# Substitutions in a minibinder against a Vibrio phosphate-binding protein

The starting design was a helical minibinder of 69 residues, set against the substrate-binding protein of a Vibrio phosphate ABC transporter. All structures and binding outcomes described here were computed, and none was measured.

Target sequence, possibly a single domain of the protein: MKYLSLCLLFMSSQACAGFYIVVNVNNAMNAISVEDVADVYLGRKKVLGSVYIDQVLDRTGEPRRRFFLTVTNMRESQVNAYWAKLKFSGRMRAPEMVEAERELLNIIANNPQAIGYMTEPPPEGAGVRVALYIDE

Starting binder sequence: QPMTPEELEAEEAFLLNAKRQFRSNTRIYRRQARRTGDQDDLDMYAFWREMYRDARRRYYAVRRARRAQ

Two binder helices lay against a mostly helical stretch of the target, from Arg75 to Ser89. The target's Phe88 sat among Phe14, Leu15, Ala18 and Phe22 of the binder's first helix and Met51, Ala55 and Arg58 of its second. Along that second helix, Met44, Phe47, Trp48 and Met51 together covered the target's Ser77, Ala81, Ala84 and Lys85. The binder's Asp40 formed a salt bridge with Arg75, on a target loop.

Each step made substitutions in the incumbent, the best binder design up to that point, and was judged against it.

## The Arg75 loop and the adjoining helix

Step 1 put glutamine in place of Asp40 and serine in place of Trp48. The aspartate had paired with the target's Arg75, and the tryptophan had covered its Ala81 and Ala84. The variant was a far poorer predicted binder and could not be placed reliably on the target. Serine probably left the two alanines uncovered, though that effect could not be separated from the change at position 40.

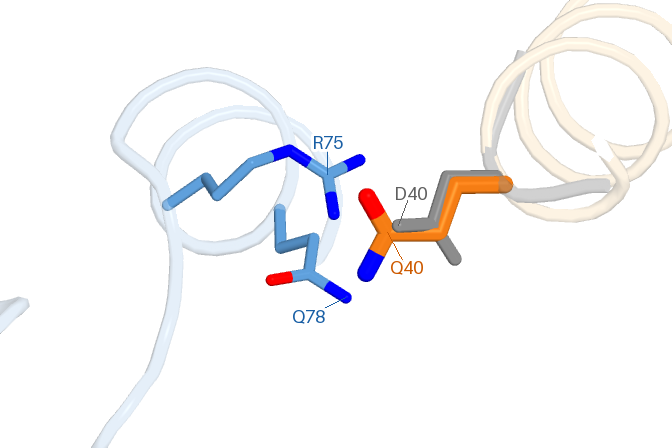
Glutamine in place of Asp40 near target Arg75 and Gln78, overlaid on the earlier pose, with the old side chain gray, the new one orange and target residues blue. The close-ups each come from a single predicted structure, whose polar contacts are dashed; the description keeps to bonds found in a majority of the models.

Step 2 combined lysine in place of Leu15, which had touched the target's Phe88, with asparagine in place of Asp40, the partner of its Arg75. The result was a much poorer predicted binder, with no settled position. A charge beside the nonpolar cluster around Phe88 may have been costly, but the salt bridge was removed at the same time.

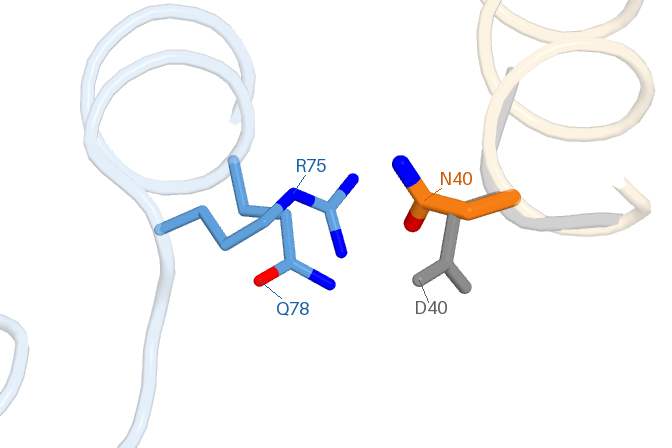
Asparagine in place of Asp40, overlaid on the earlier pose, with target Arg75 and Gln78.

Step 3 tried tryptophan in place of Phe47, whose ring had rested on the target's Ala81 and Lys85. This substitution alone made a far poorer predicted binder. No dependable arrangement emerged. Since the side chain remained aromatic, the likeliest difficulty was the size or shape of the double ring.

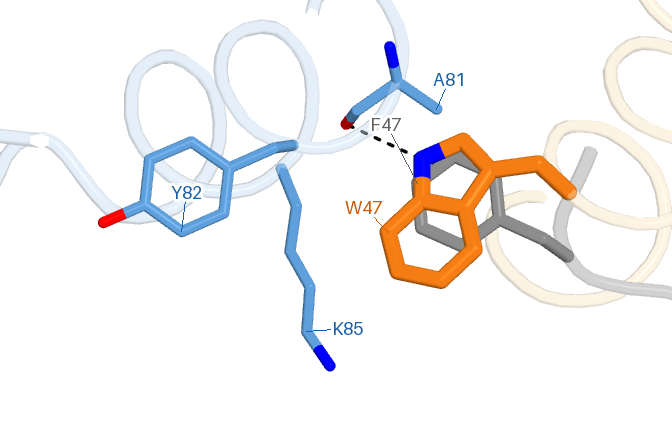
Tryptophan in place of Phe47, with target Ala81, Tyr82 and Lys85.

In step 4, the binder had tyrosine in place of Phe22 and methionine in place of Phe47. The former ring had met the target's Phe88, the latter its Ala81 and Lys85. This was a much poorer predicted binder, and its placement was uncertain. A hydroxyl in nonpolar surroundings could have been responsible, as could a flexible chain standing in for a rigid ring.

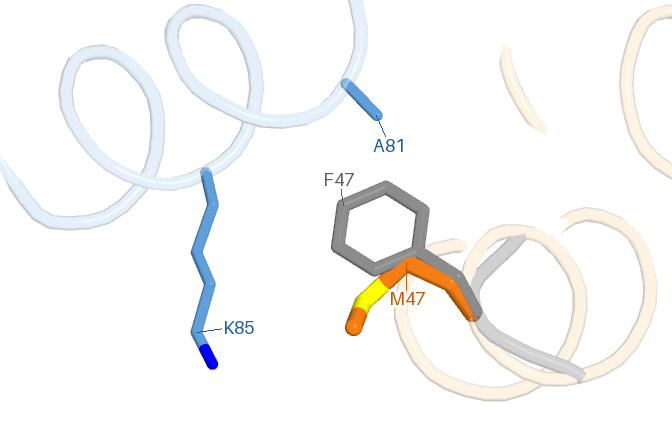
Methionine in place of Phe47, overlaid on the earlier pose, with target Ala81 and Lys85.

Step 5 introduced asparagine in place of Met44, which had lain against the target's Ser77, and phenylalanine in place of Arg58, which had flanked its Phe88. Together they gave a far poorer predicted binder, with no trustworthy contacts to inspect. The short, polar asparagine may have lacked methionine's reach, or a rigid ring may have fitted badly at position 58.

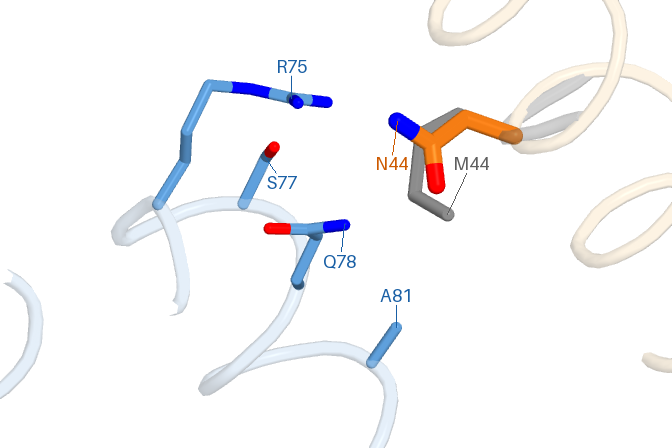
Asparagine in place of Met44, overlaid on the earlier pose, with target Arg75, Ser77, Gln78 and Ala81.

Step 6 used phenylalanine in place of Trp48 and glutamate in place of Met51. The tryptophan had spanned the target's Ala81 and Ala84, and the methionine had reached its Lys85 and Phe88. A much poorer predicted binder resulted, without a clear binding mode. Glutamate can pair with lysine, but burying it beside Phe88 plausibly cost more than a pairing could return. The smaller ring at position 48 may also have contributed.

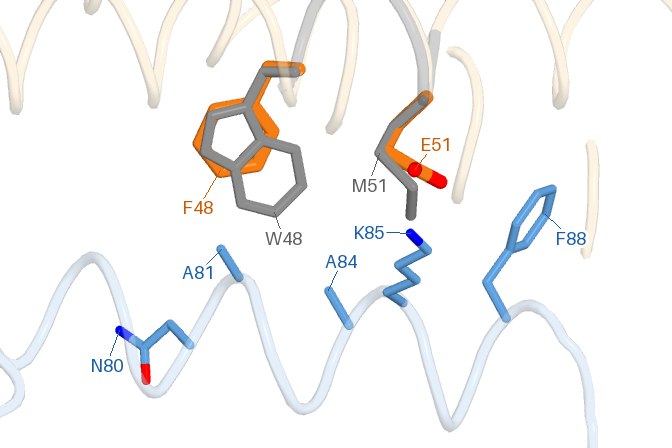
Glutamate in place of Met51 and phenylalanine in place of Trp48, overlaid on the earlier pose, with target Ala81, Ala84, Lys85 and Phe88.

## The rim around Phe88

Step 7 put serine in place of Leu15, a first-helix contact of the target's Phe88. The variant was a better predicted binder and became the incumbent. Ser15 made no lasting contact with the target, so no new interaction explained the gain. Leucine may have been too bulky for this edge of the pocket.

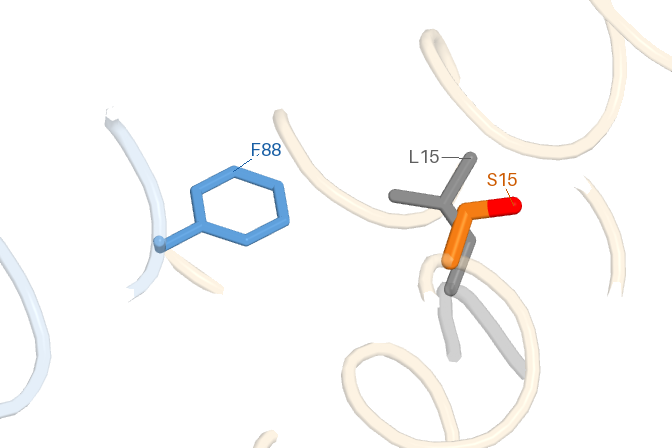
Serine in place of Leu15, with target Phe88.

Step 8 tested alanine in place of Asp54, a second-helix residue that had only grazed the target's Phe88. It produced a far poorer predicted binder that had no well-defined position. So faint a contact did not account for so large a loss. The acid may instead have supported the binder's own structure, perhaps through nearby arginines.

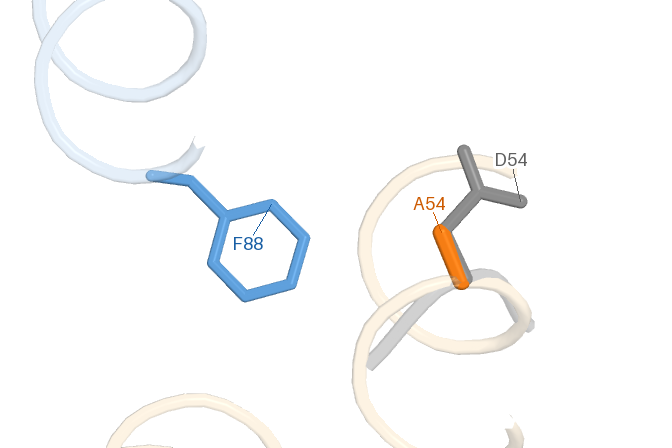
Alanine in place of Asp54, overlaid on the earlier pose, with target Phe88.

Step 9 paired histidine in place of Ile28 with glutamate in place of Asp54. The isoleucine, on the first helix, had no regular target contact, and the aspartate had brushed the target's Phe88. This design was a better predicted binder, and both substitutions were carried forward with Ser15. His28 likewise found no steady partner and Glu54 still only brushed Phe88, leaving the gain unexplained and attributable to neither alone. Glutamate did preserve the charge that alanine had removed.

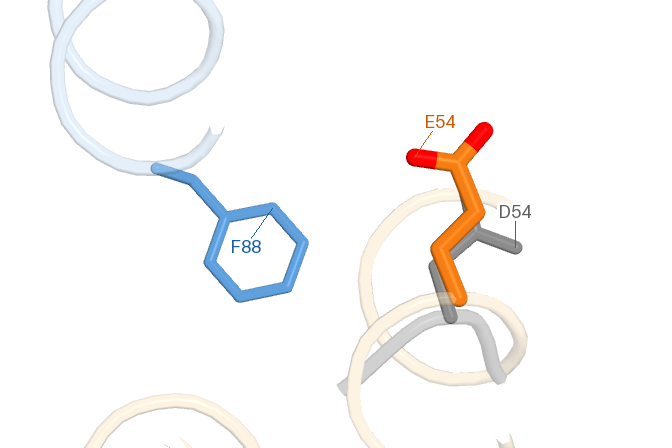
Glutamate in place of Asp54, with target Phe88.

## Contacts near Ser77

Step 10 placed lysine in place of Asp40, which in this incumbent made both a salt bridge to the target's Arg75 and a hydrogen bond to its Ser77. Reversing the charge made a much poorer predicted binder. The complex could not be modelled with confidence, and repulsion between the lysine and Arg75 was the simplest inference.

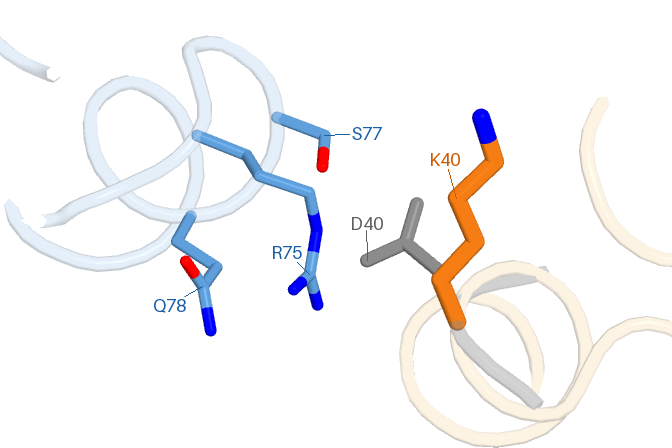
Lysine in place of Asp40, overlaid on the earlier pose, with target Arg75, Ser77 and Gln78.

Step 11 brought asparagine in place of Tyr29 and threonine in place of Arg58. The first-helix tyrosine had lightly touched the target's Ser77, while the arginine had leaned on its Phe88 and hydrogen-bonded to that residue's backbone. The variant was a far poorer predicted binder. It sat differently on the target, and neither new residue held a contact. Threonine was probably too short to replace the arginine, although the loss of the tyrosine could also have mattered.

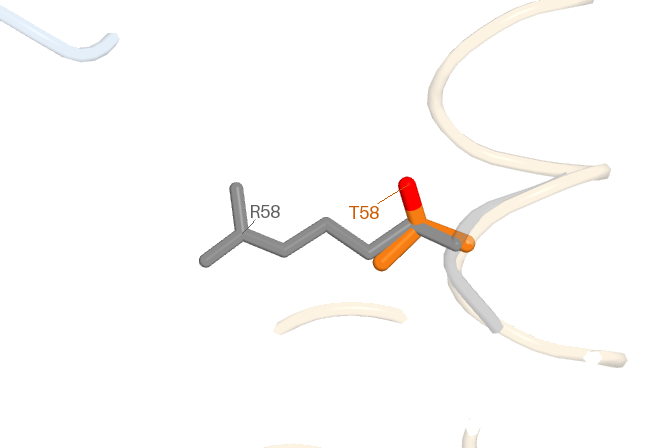
Threonine in place of Arg58, with the old binder overlaid on the new pose.

Step 12 had threonine in place of Tyr29, at the fringe of the target's Ser77, and glutamate in place of Met51, which had lain against its Lys85 and Phe88. The outcome was a much poorer predicted binder with no reliable placement. Both variants carrying Glu51 had now fared badly, which suggested a need for a nonpolar side chain there, though neither had tested it alone.

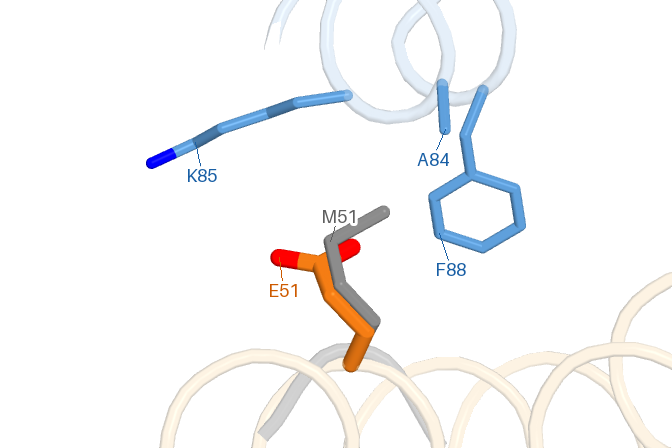
Glutamate in place of Met51, overlaid on the earlier pose, with target Ala84, Lys85 and Phe88.

## The pocket for Phe88

Step 13 put tryptophan in place of Ala18 and methionine in place of Ala55. These alanines, one on each binder helix, had both touched the target's Phe88. The pair made a far poorer predicted binder, for which no convincing complex formed. Either larger side chain could have filled the space that the target's ring needed.

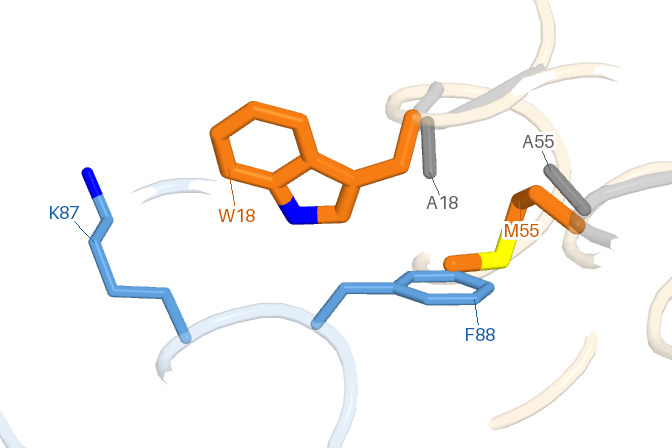
Tryptophan in place of Ala18 and methionine in place of Ala55, overlaid on the earlier pose, with target Lys87 and Phe88.

Step 14 joined tryptophan in place of Phe14, a neighbor of the target's Phe88, with lysine in place of Phe47, which had covered its Ala81 and Lys85. This design was a much poorer predicted binder, and its position remained unresolved. The new lysine may have been repelled by Lys85, and the tryptophan may have crowded the pocket.

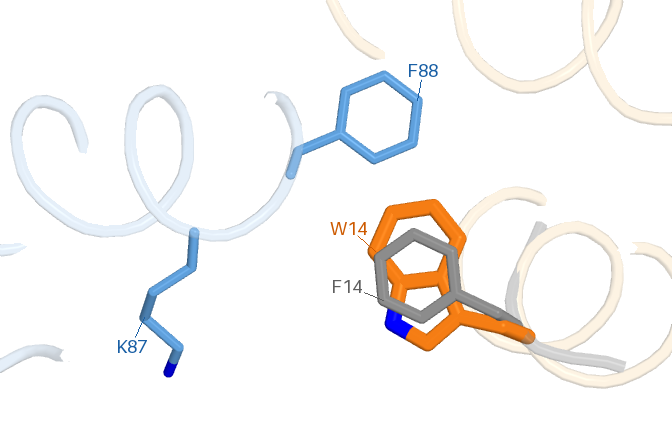
Tryptophan in place of Phe14, overlaid on the earlier pose, with target Lys87 and Phe88.

Step 15 tried valine in place of Ser15 and, on the second helix, glutamate in place of Asp43. Neither old residue had kept a contact with the target. A better predicted binder resulted and took over as the incumbent. Val15 rested against the target's Phe88, Glu43 just reached its Arg75, and the binder's Met44 gained a contact with target Ala81. Valine may have restored nonpolar contact without leucine's bulk, while the longer acid brought negative charge toward Arg75. Their contributions were not separated.

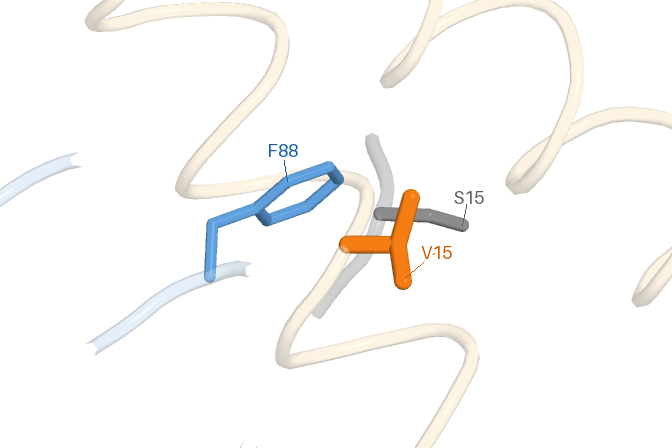
Valine in place of Ser15, with target Phe88.

Step 16 combined tyrosine in place of Phe22 with phenylalanine in place of Arg58. Both old residues had pressed against the target's Phe88, and the arginine had also hydrogen-bonded to its backbone. The combination was a far poorer predicted binder, lacking a credible placement. A phenylalanine side chain could not supply that bond, and tyrosine's hydroxyl may have suited the pocket badly. Each had appeared in an earlier poor variant, but never alone.

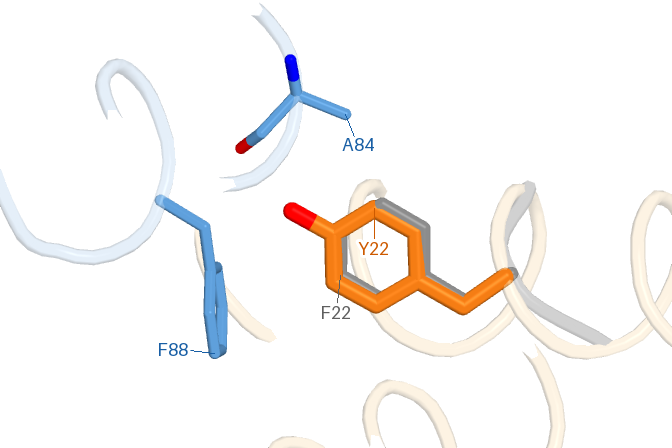
Tyrosine in place of Phe22, overlaid on the earlier pose, with target Ala84 and Phe88.

Step 17 used serine in place of Ala18, which had touched the target's Phe88, and phenylalanine in place of Glu43, which had skimmed its Arg75. It gave a much poorer predicted binder. Ser18 still met Phe88, Phe43 had no stable partner, and the binder's Met44 picked up the target's Gln78. These modest shifts did not explain the size of the loss. A buried hydroxyl or the missing charge near Arg75 might have been the cause.

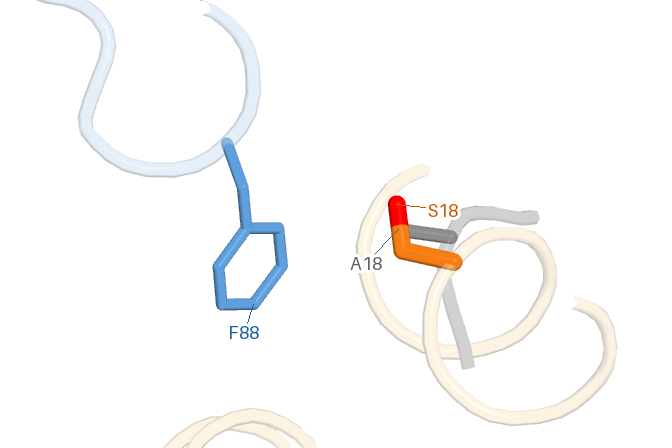
Serine in place of Ala18, with target Phe88.

## The binder's second helix, facing Arg75 and Ala81

Step 18 put phenylalanine in place of Asp40, the salt-bridge partner of the target's Arg75. The variant was a comparable predicted binder, and the incumbent stayed. Phe40 lay against the target's Arg75 and Gln78, while the binder's Met44 lost its contact with target Ala81. Packing by the ring may have offset the missing salt bridge, possibly helped by the acid still present at position 43.

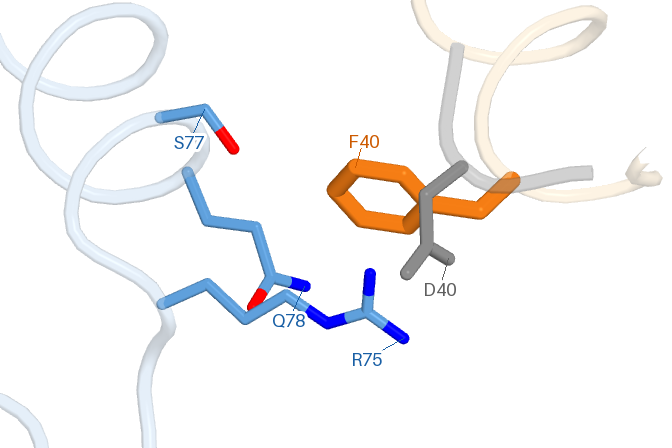
Phenylalanine in place of Asp40, with target Arg75, Ser77 and Gln78.

Step 19 tested leucine in place of Phe47, which had contacted the target's Ala81 and Lys85. Neither a better nor a poorer predicted binder to any clear degree, it was not carried forward. Leu47 retained only Ala81. The binder's Phe22 and Met51 both gained the target's Ala84, while Met44 lost Ala81 and Met51 lost Phe88. The interface appeared to resettle around the smaller nonpolar residue at little net cost.

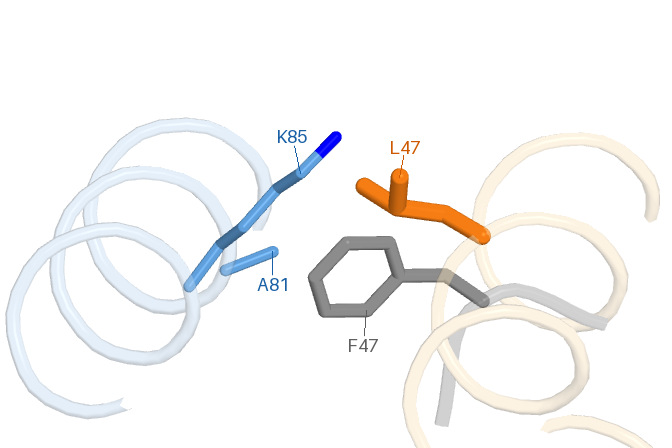
Leucine in place of Phe47, with target Ala81 and Lys85.

## The whole interface

The best design was the one from step 15, a far better predicted binder than the start, with a confidently modelled interface. It carried valine in place of Leu15, histidine in place of Ile28, and glutamate in place of both Asp43 and Asp54.

Final binder sequence: QPMTPEELEAEEAFVLNAKRQFRSNTRHYRRQARRTGDQDDLEMYAFWREMYREARRRYYAVRRARRAQ

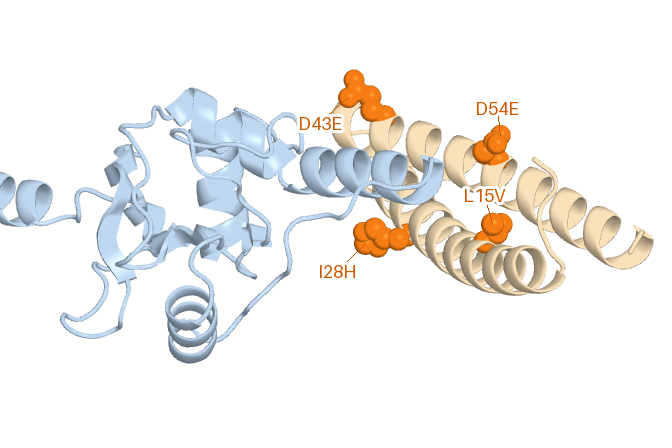
The whole final complex, with the target pale blue, the binder pale orange and side chains that differ from the start as orange spheres.

The predictions favored a nonpolar pocket for the target's Phe88, built from the binder's Phe14, Phe22 and Met51, with small alanines at 18 and 55 and Arg58 hydrogen-bonding to the target backbone. Variants that added bulk or polarity to this lining, or replaced the arginine, fared badly, though all carried paired substitutions. At binder position 15, something smaller than leucine was favored: serine on its own, or valine together with Glu43.

Along the target helix, the predictions favored nonpolar cover for Ala81 and Ala84 from the binder's Met44, Phe47 and Trp48. The evidence was most direct at position 47, where leucine served about as well as phenylalanine and tryptophan was a residue to avoid.

At the edges, binder position 40 accepted either an acid or an aromatic ring against the target's Arg75, while lysine was strongly disfavored. At position 54 the predictions favored keeping an acid and avoiding alanine, even though that side chain scarcely reached the target.